Designing a nanobody against brushtail possum interleukin-1 beta

The starting design is a 126-residue nanobody that sits across several strands and adjoining loops of interleukin-1 beta from Trichosurus vulpecula. All the structures and binding outcomes here are computed, and none is measured.

Target: IYESDSSFRLVSSQDCTIQDINQKCLALSKASELRALHLNGRNISQQVIFSMKYLLGDIGSQKTHVVLCIKKNNLYLSCVRRGEKPILQLEQIANFPSINVEKRFIFNKVEINNTTEFESAEYPNWYISTSQMDEQPVFLGNIRGGKDITDFILADF

Starting design: EVQLVESGGGVVQPGGSLRLSCAASGFTLSRNFMYWYRQAAGIERELIASILTNGSTSYVDSVKGRFTISRDNSENTMYLQMNSLRAEDTGLYYCAKPDTDGPGIPAYGDEDFYVWGQGTLVTVSS

Modelled complex:
């Protein structure tokens, strides 16, 4: 099995914040781990700002393809294999390429009823997920509609 | 083979200084998030400082202003300069990185996802 010959290129970006449907904000720990937690007026500024980068790729695809960059420190969400399953990680990249974007950085952005899901393009059926519990890591999960949260609300700047 | 080797620990009086080293082999240190942790007797390891691939640093409040994390990319070595040492700084000091290939990788907050050195002991006593 070989990779598609298609290439993805960056066409636009939009700054936004992302919260899960339980209104948990996303923030970086001191170890630069992305976590979901409830923030309030005193600490809402800890919420990360994303640059959501939109891609153009395969002709005929109906999916919206995005790259998620945490603007502070240029941290890019990426999906990689760890042993037998995929994981979510952050990569710090100063000069992100605008052409031939690598698939590990690409998410399929799916909007349903004013919420958004982010499916890994590299690992179909794996989604950006948060725990029901506070202050837990953001992760890749392969179960939709279960106890873990895969639905997010975006707020554009 | 990925290895981290700490050195530079010792006995120092309160108010003194030490510089710890973390020699890395088997990977490029500057392409990884790197951490210093410490562990006092009977307590779980605690993060004290981090340095990202772009050189950005972060410190916990208890050491901020006294400790400085740095690196020398030509020597593939990370340092922790510890000034104004206090008795509560006594402990085993570890360097660590996420156990993945490539730059900047989140840990799930589980120590099993890190590569650790063996530690170097710092004792602050009069």

Numbering runs sequentially along each chain, with no antibody scheme. In the binder's CDR1, F33 rests on target S32, L75 and Q92, while Y35 hydrogen-bonds to the backbone of target A31. Framework L47 lies against target K30 and A31. In CDR2, L52, T53 and N54 gather around target Q92. In CDR3, D99 forms a salt bridge with target R82, I105 pairs backbones with target L90, and Y108 covers target P137 and F139.

1. With S58E and P106G, the nanobody is predicted to bind more tightly. S58 only grazes target K30, whereas the longer, negative E58 forms salt bridges with target K30 and K72. Glycine at 106 supplies the amide hydrogen that proline lacks, and its backbone bonds to that of target L90. Either change could account for the gain, and this variant becomes the working design.

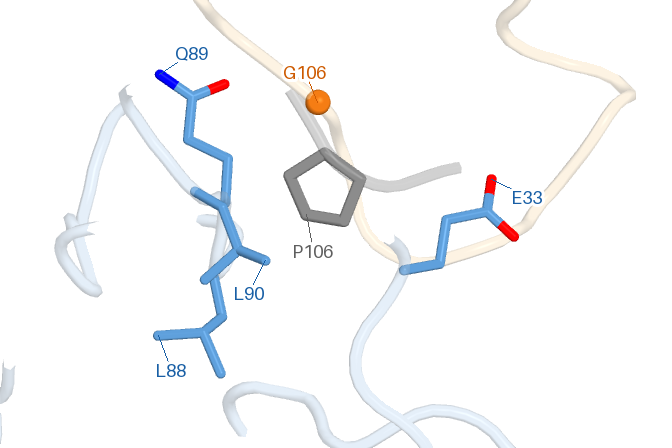
P106G beside target E33, L88, Q89 and L90, with the old side chain gray, the new one orange and target residues blue. In every panel, a dashed line is a polar contact in that particular model; the discussion ignores those that don't recur across predictions.

2. N54D, E58S and Y108G send computed binding sharply down. D54 still holds target Q92 but loses the hydrogen bond to target N73, and S58 gives up the lysine salt bridges. G108 trades packing on target I87, L88 and P137 for a backbone bond to target V138. The CDR2 losses are a plausible cause, though no change is isolated.

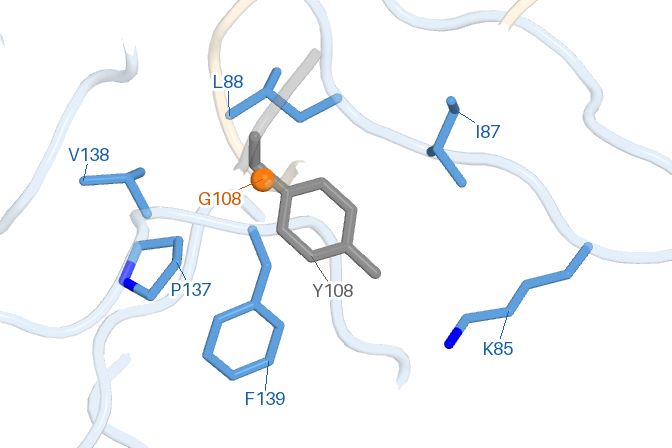
Y108G with target I87, L88, P137 and V138.

3. Together, R31K, N54D and P103I are predicted to be slightly harmful. Neither residue at 31 makes lasting contact, and I103 packs against target E91, which proline only brushes. D54 again lets go of target N73, and binder E58 loses its bridge to target K72, which may outweigh the added packing.

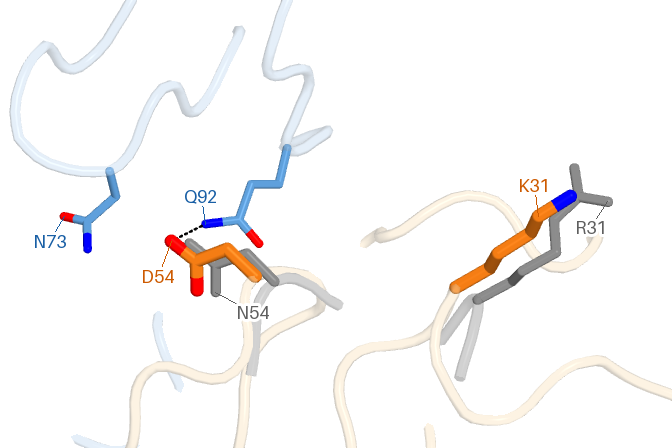
N54D and R31K, shown with target N73 and Q92.

4. After Y35M, I105L and Y108I, the modelled interaction gets much weaker. The variant cannot be placed reliably on the target, so its contacts offer no explanation. Methionine lacks the hydroxyl with which Y35 bonds to target A31, making that change one suspect.

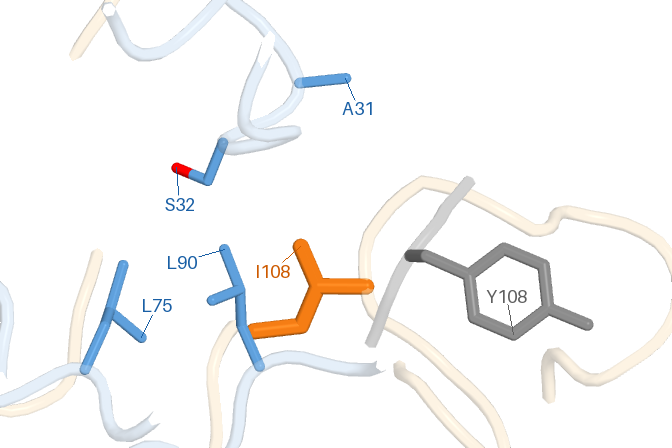
Y108I, with the old binder laid onto the new pose and target A31, S32, L75 and L90 drawn.

5. G104P and I105L leave computed binding about level. The pose shifts: where I105 lies on target Q89 and E91, L105 settles among target E33, L34, L88 and L90 and pairs backbones with that L88. Possibly offsetting this, G106 loses its backbone bond and binder D101 approaches the like charge of target E91. The working design stays as it is.

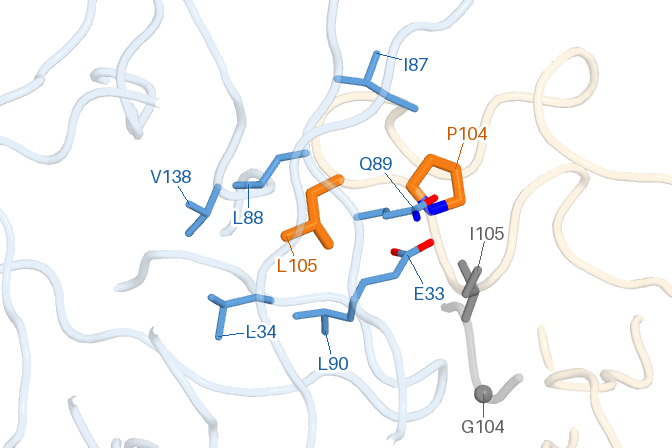
I105L and G104P near target E33, L34, L88 and L90, with the old binder overlaid on the new pose.

6. The combination of P103E, I105F and G109Q is predicted to be harmless, with no clear gain. E103 finds no steady partner, and F105 keeps packing on target E91. Unlike glycine, Q109 reaches well onto target E33, L34 and L88, and hydrogen-bonds to the backbone of target L34 and V138. The contacts do not explain why this brings no benefit, and the changes are dropped.

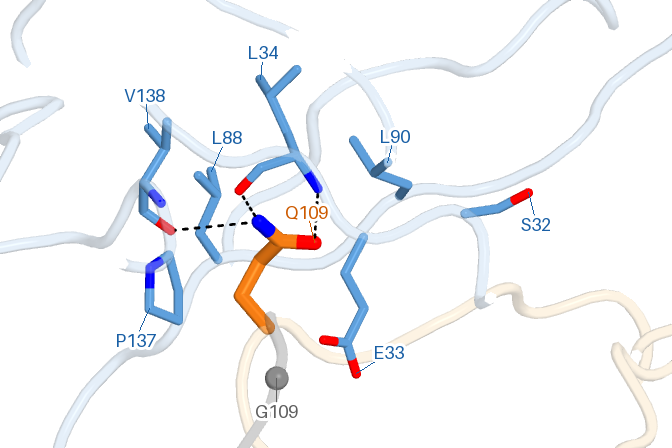
G109Q among target E33, L34, L88 and V138.

7. With F33W, N54Q and T100F, the modelled interaction is about as strong as before. W33 preserves the aromatic packing and adds a hydrogen bond to target Q92, while F100 gains packing on target Q89 and E91. The longer Q54 loses asparagine's bonds to target N73 and Q92. Gains and losses may cancel, and nothing carries forward.

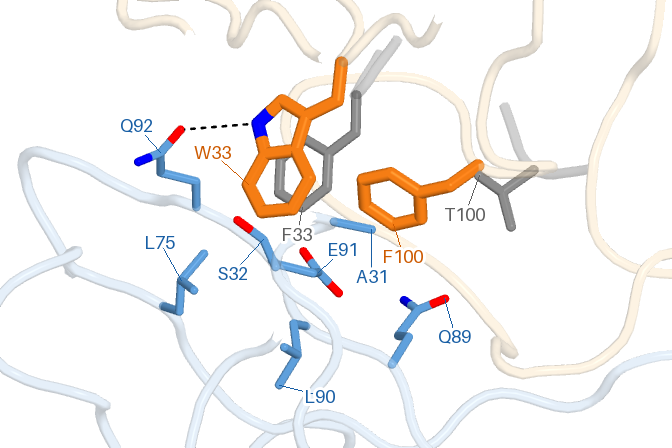
F33W and T100F with target S32, L75, Q89, E91 and Q92.

8. D101L and I105L make little difference to computed binding. Position 101, previously free, gains a bond from its backbone to target Q89, while L105 here only skims target L90 and E91, losing isoleucine's packing. This looks like an even trade, and neither change is kept in this round.

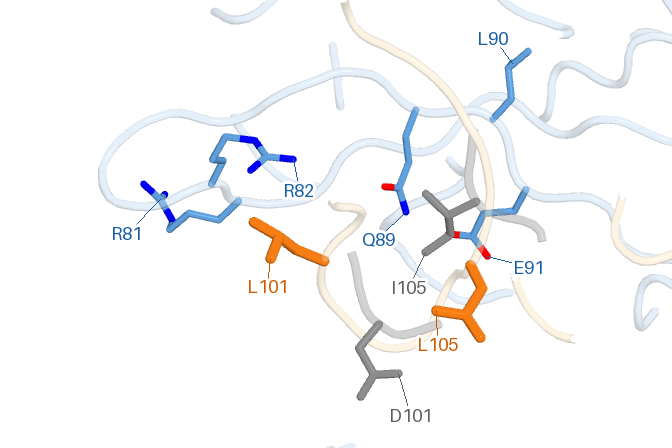
I105L and D101L with target R82, Q89, L90 and E91.

9. A variant carrying F33L and G104Y is predicted to bind more weakly. Y104 adds packing on target Q89, E91 and R104, plus a hydrogen bond to that arginine. However, L33 fails to cover target L75 and Q92 as phenylalanine does. Losing the broad, flat ring at 33 may cost more than the tyrosine supplies.

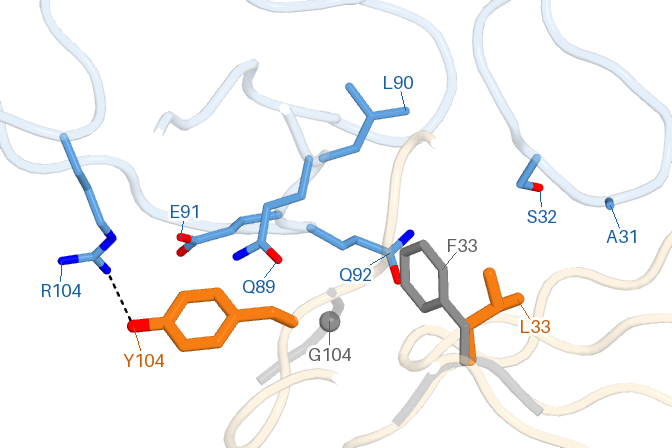
G104Y and F33L with target A31, S32, Q89, E91 and R104.

10. N54G and P103I are predicted to be very harmful. Without a side chain, G54 retains only its backbone bond to target Q92. The binder shifts, I103 ends up loosely near target R82, and binder F33 leaves target L75 and Q92. This suggests that a side chain at 54 helps hold the pose.

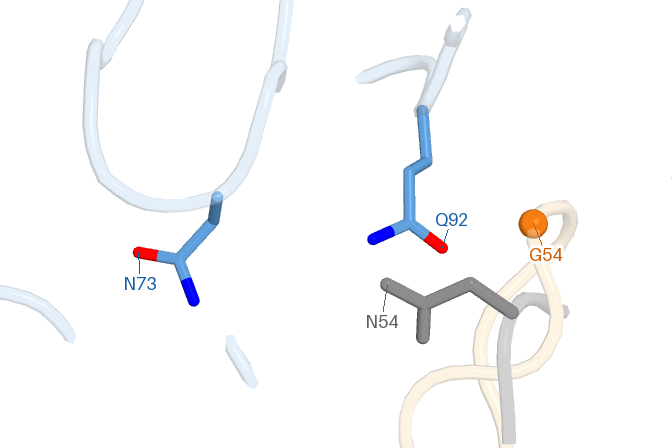
N54G beside target N73 and Q92.

11. With P103I, I105L and D110S, computed binding goes up. I103 packs more fully than proline on target E91, and position 105 moves from target Q89 and E91 to target E33. Position 110 has no steady contact either way, though removing a negative charge might suit this glutamate-bearing surface. Binder D99 gains a salt bridge to target R82, while G106 loses its backbone bond. The credit cannot be divided, and all three changes enter the working design.

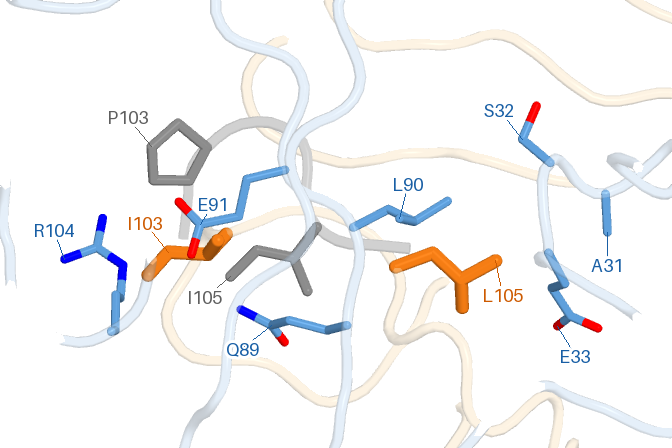
I105L and P103I with target E33, Q89, L90 and E91.

12. E58S, L105I and Y108G make the modelled interaction far weaker. I105 packs broadly, including on target L34, L88 and L90, and G108 sheds only light contacts. S58 forfeits the salt bridges to target K30 and K72, as in round 2, so lost charge pairing is the likeliest cause.

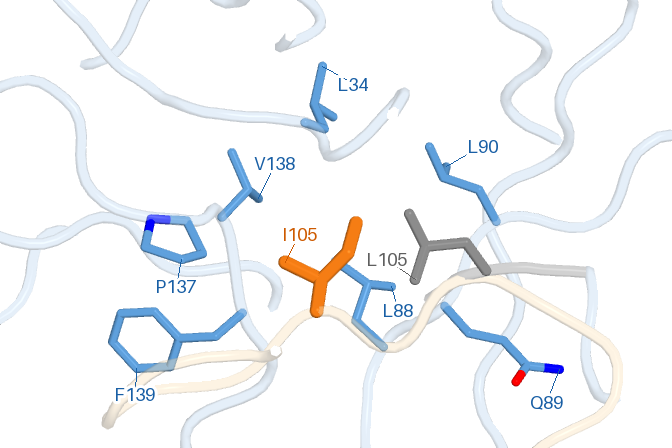
L105I near target L34, L88, L90, P137 and V138, with the old binder laid onto the new pose.

13. With T100Y and L105M, computed binding probably goes down. Y100 packs against and hydrogen-bonds to target R82, which threonine hardly reaches, and M105 spreads from target E33 onto L34 and L88 through L90. Binder F33 loses contact with target L75, but the contacts give no clear explanation. Neither change is kept.

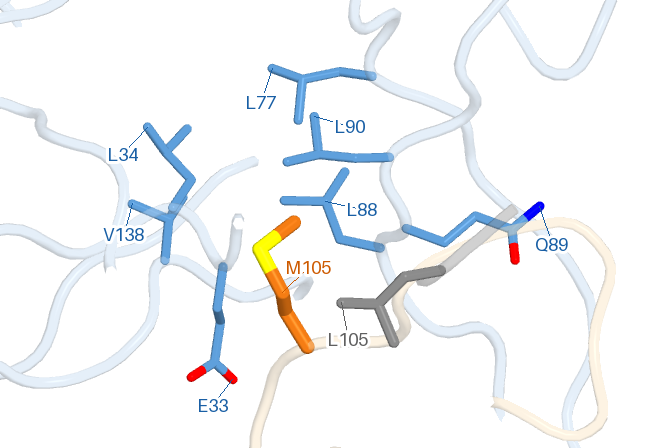
L105M near target E33, L34, L88 and L90, with the old binder superimposed on the new pose.

14. The set D101L, G104P and Y108G is predicted to be helpful. Position 101 stays free of steady contacts, P104 touches the target only lightly, as glycine does, and G108 gives up a faint contact with target L88, P137 and V138. These contacts do not explain the gain, although proline may stiffen CDR3 in a useful shape. All three changes join the working design.

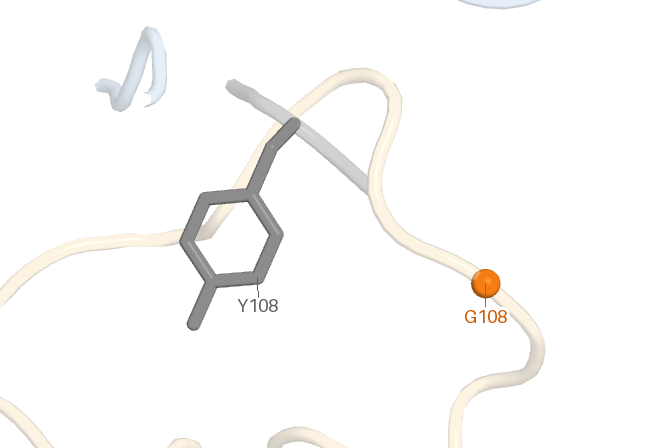
Y108G, with the old binder laid onto the new pose and no target residue close enough to draw.

15. N54D, S56D and P104G give a design predicted to bind much more weakly. D54 loses its bond to target N73 while D56 gains one, and position 104 remains in light contact. Binder F33 comes off target Q92, and binder E58 loses its bridge to target K72. Crowding negative charges into CDR2, loosening CDR3, or both could be responsible.

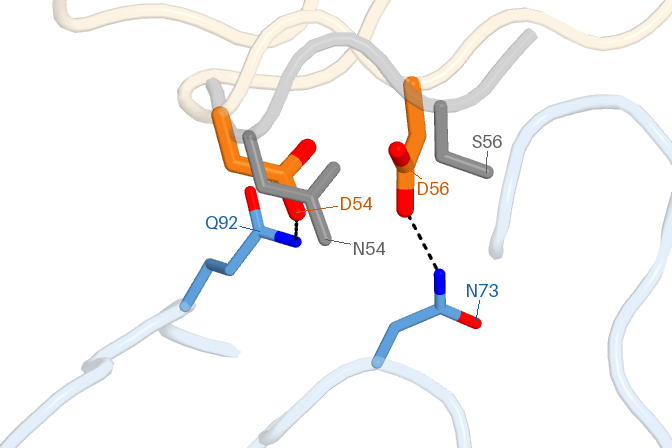
N54D and S56D beside target N73 and Q92.

16. After F33T, Y35I and N54Q, computed binding goes down steeply. The small T33 no longer reaches target L75 and Q92, I35 loses tyrosine's hydrogen bond to target A31, and Q54 scarcely meets target Q92. Since round 7 tolerates Q54 alongside W33 and Y35, removing the aromatic rings is the more likely cause.

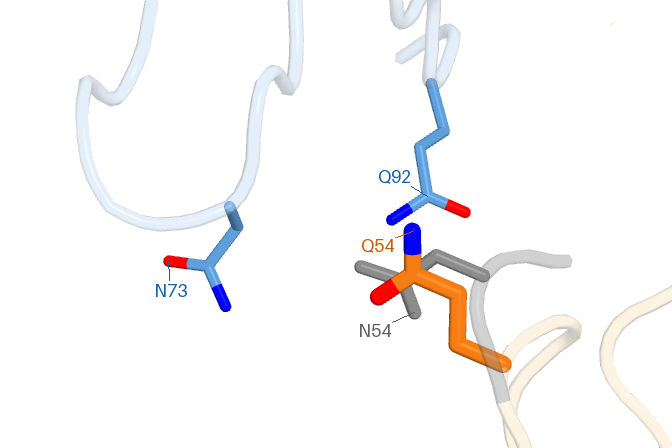
N54Q beside target N73 and Q92.

The best design overall is the working design from round 14, which is predicted to bind far more tightly than the start and has a confidently modelled interface. It carries S58E, D101L, P103I, G104P, I105L, P106G, Y108G and D110S.

Final design: EVQLVESGGGVVQPGGSLRLSCAASGFTLSRNFMYWYRQAAGIERELIASILTNGSTEYVDSVKGRFTISRDNSENTMYLQMNSLRAEDTGLYYCAKPDTLGIPLGAGGSEDFYVWGQGTLVTVSS

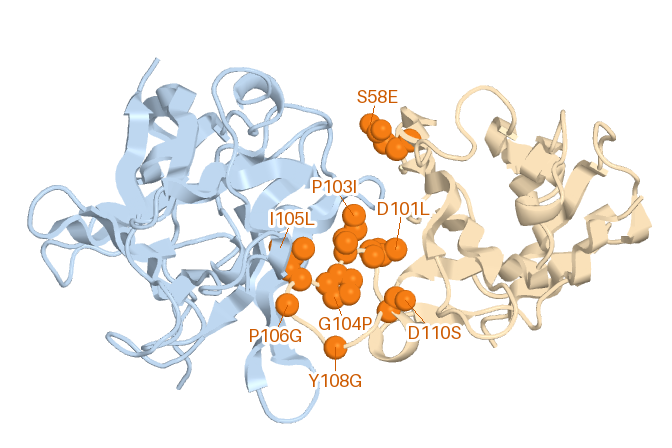
The whole final complex, with the target pale blue, the binder pale orange and side chains that differ from the start as orange spheres.

Every round combines changes, so what this target wants at each position is an inference. The predictions favor an aromatic ring at binder position 33 over target L75 and Q92, and a tyrosine at 35 to bond with the backbone of target A31. In CDR2 they favor a short, neutral amide at 54, linking target N73 and Q92 alongside binder L52 and T53, and a glutamate at 58 facing target K30 and K72.

In CDR3 they favor aliphatic side chains at 103 and 105 flanking a proline. In the final model, I103 rests on target S32 and pairs backbones with target L90. L105 pairs with target L88 and nestles against it and target E33, L34, Q89 and L90, while binder D99 and F113 hold target R82. This version of the loop needs no ring at 108.

The predictions argue against removing the rings at 33 and 35, placing aspartate or glycine at 54, or giving up the charge at 58. Extra CDR3 contacts often bring no computed gain, especially when the hold of CDR1 or CDR2 slips.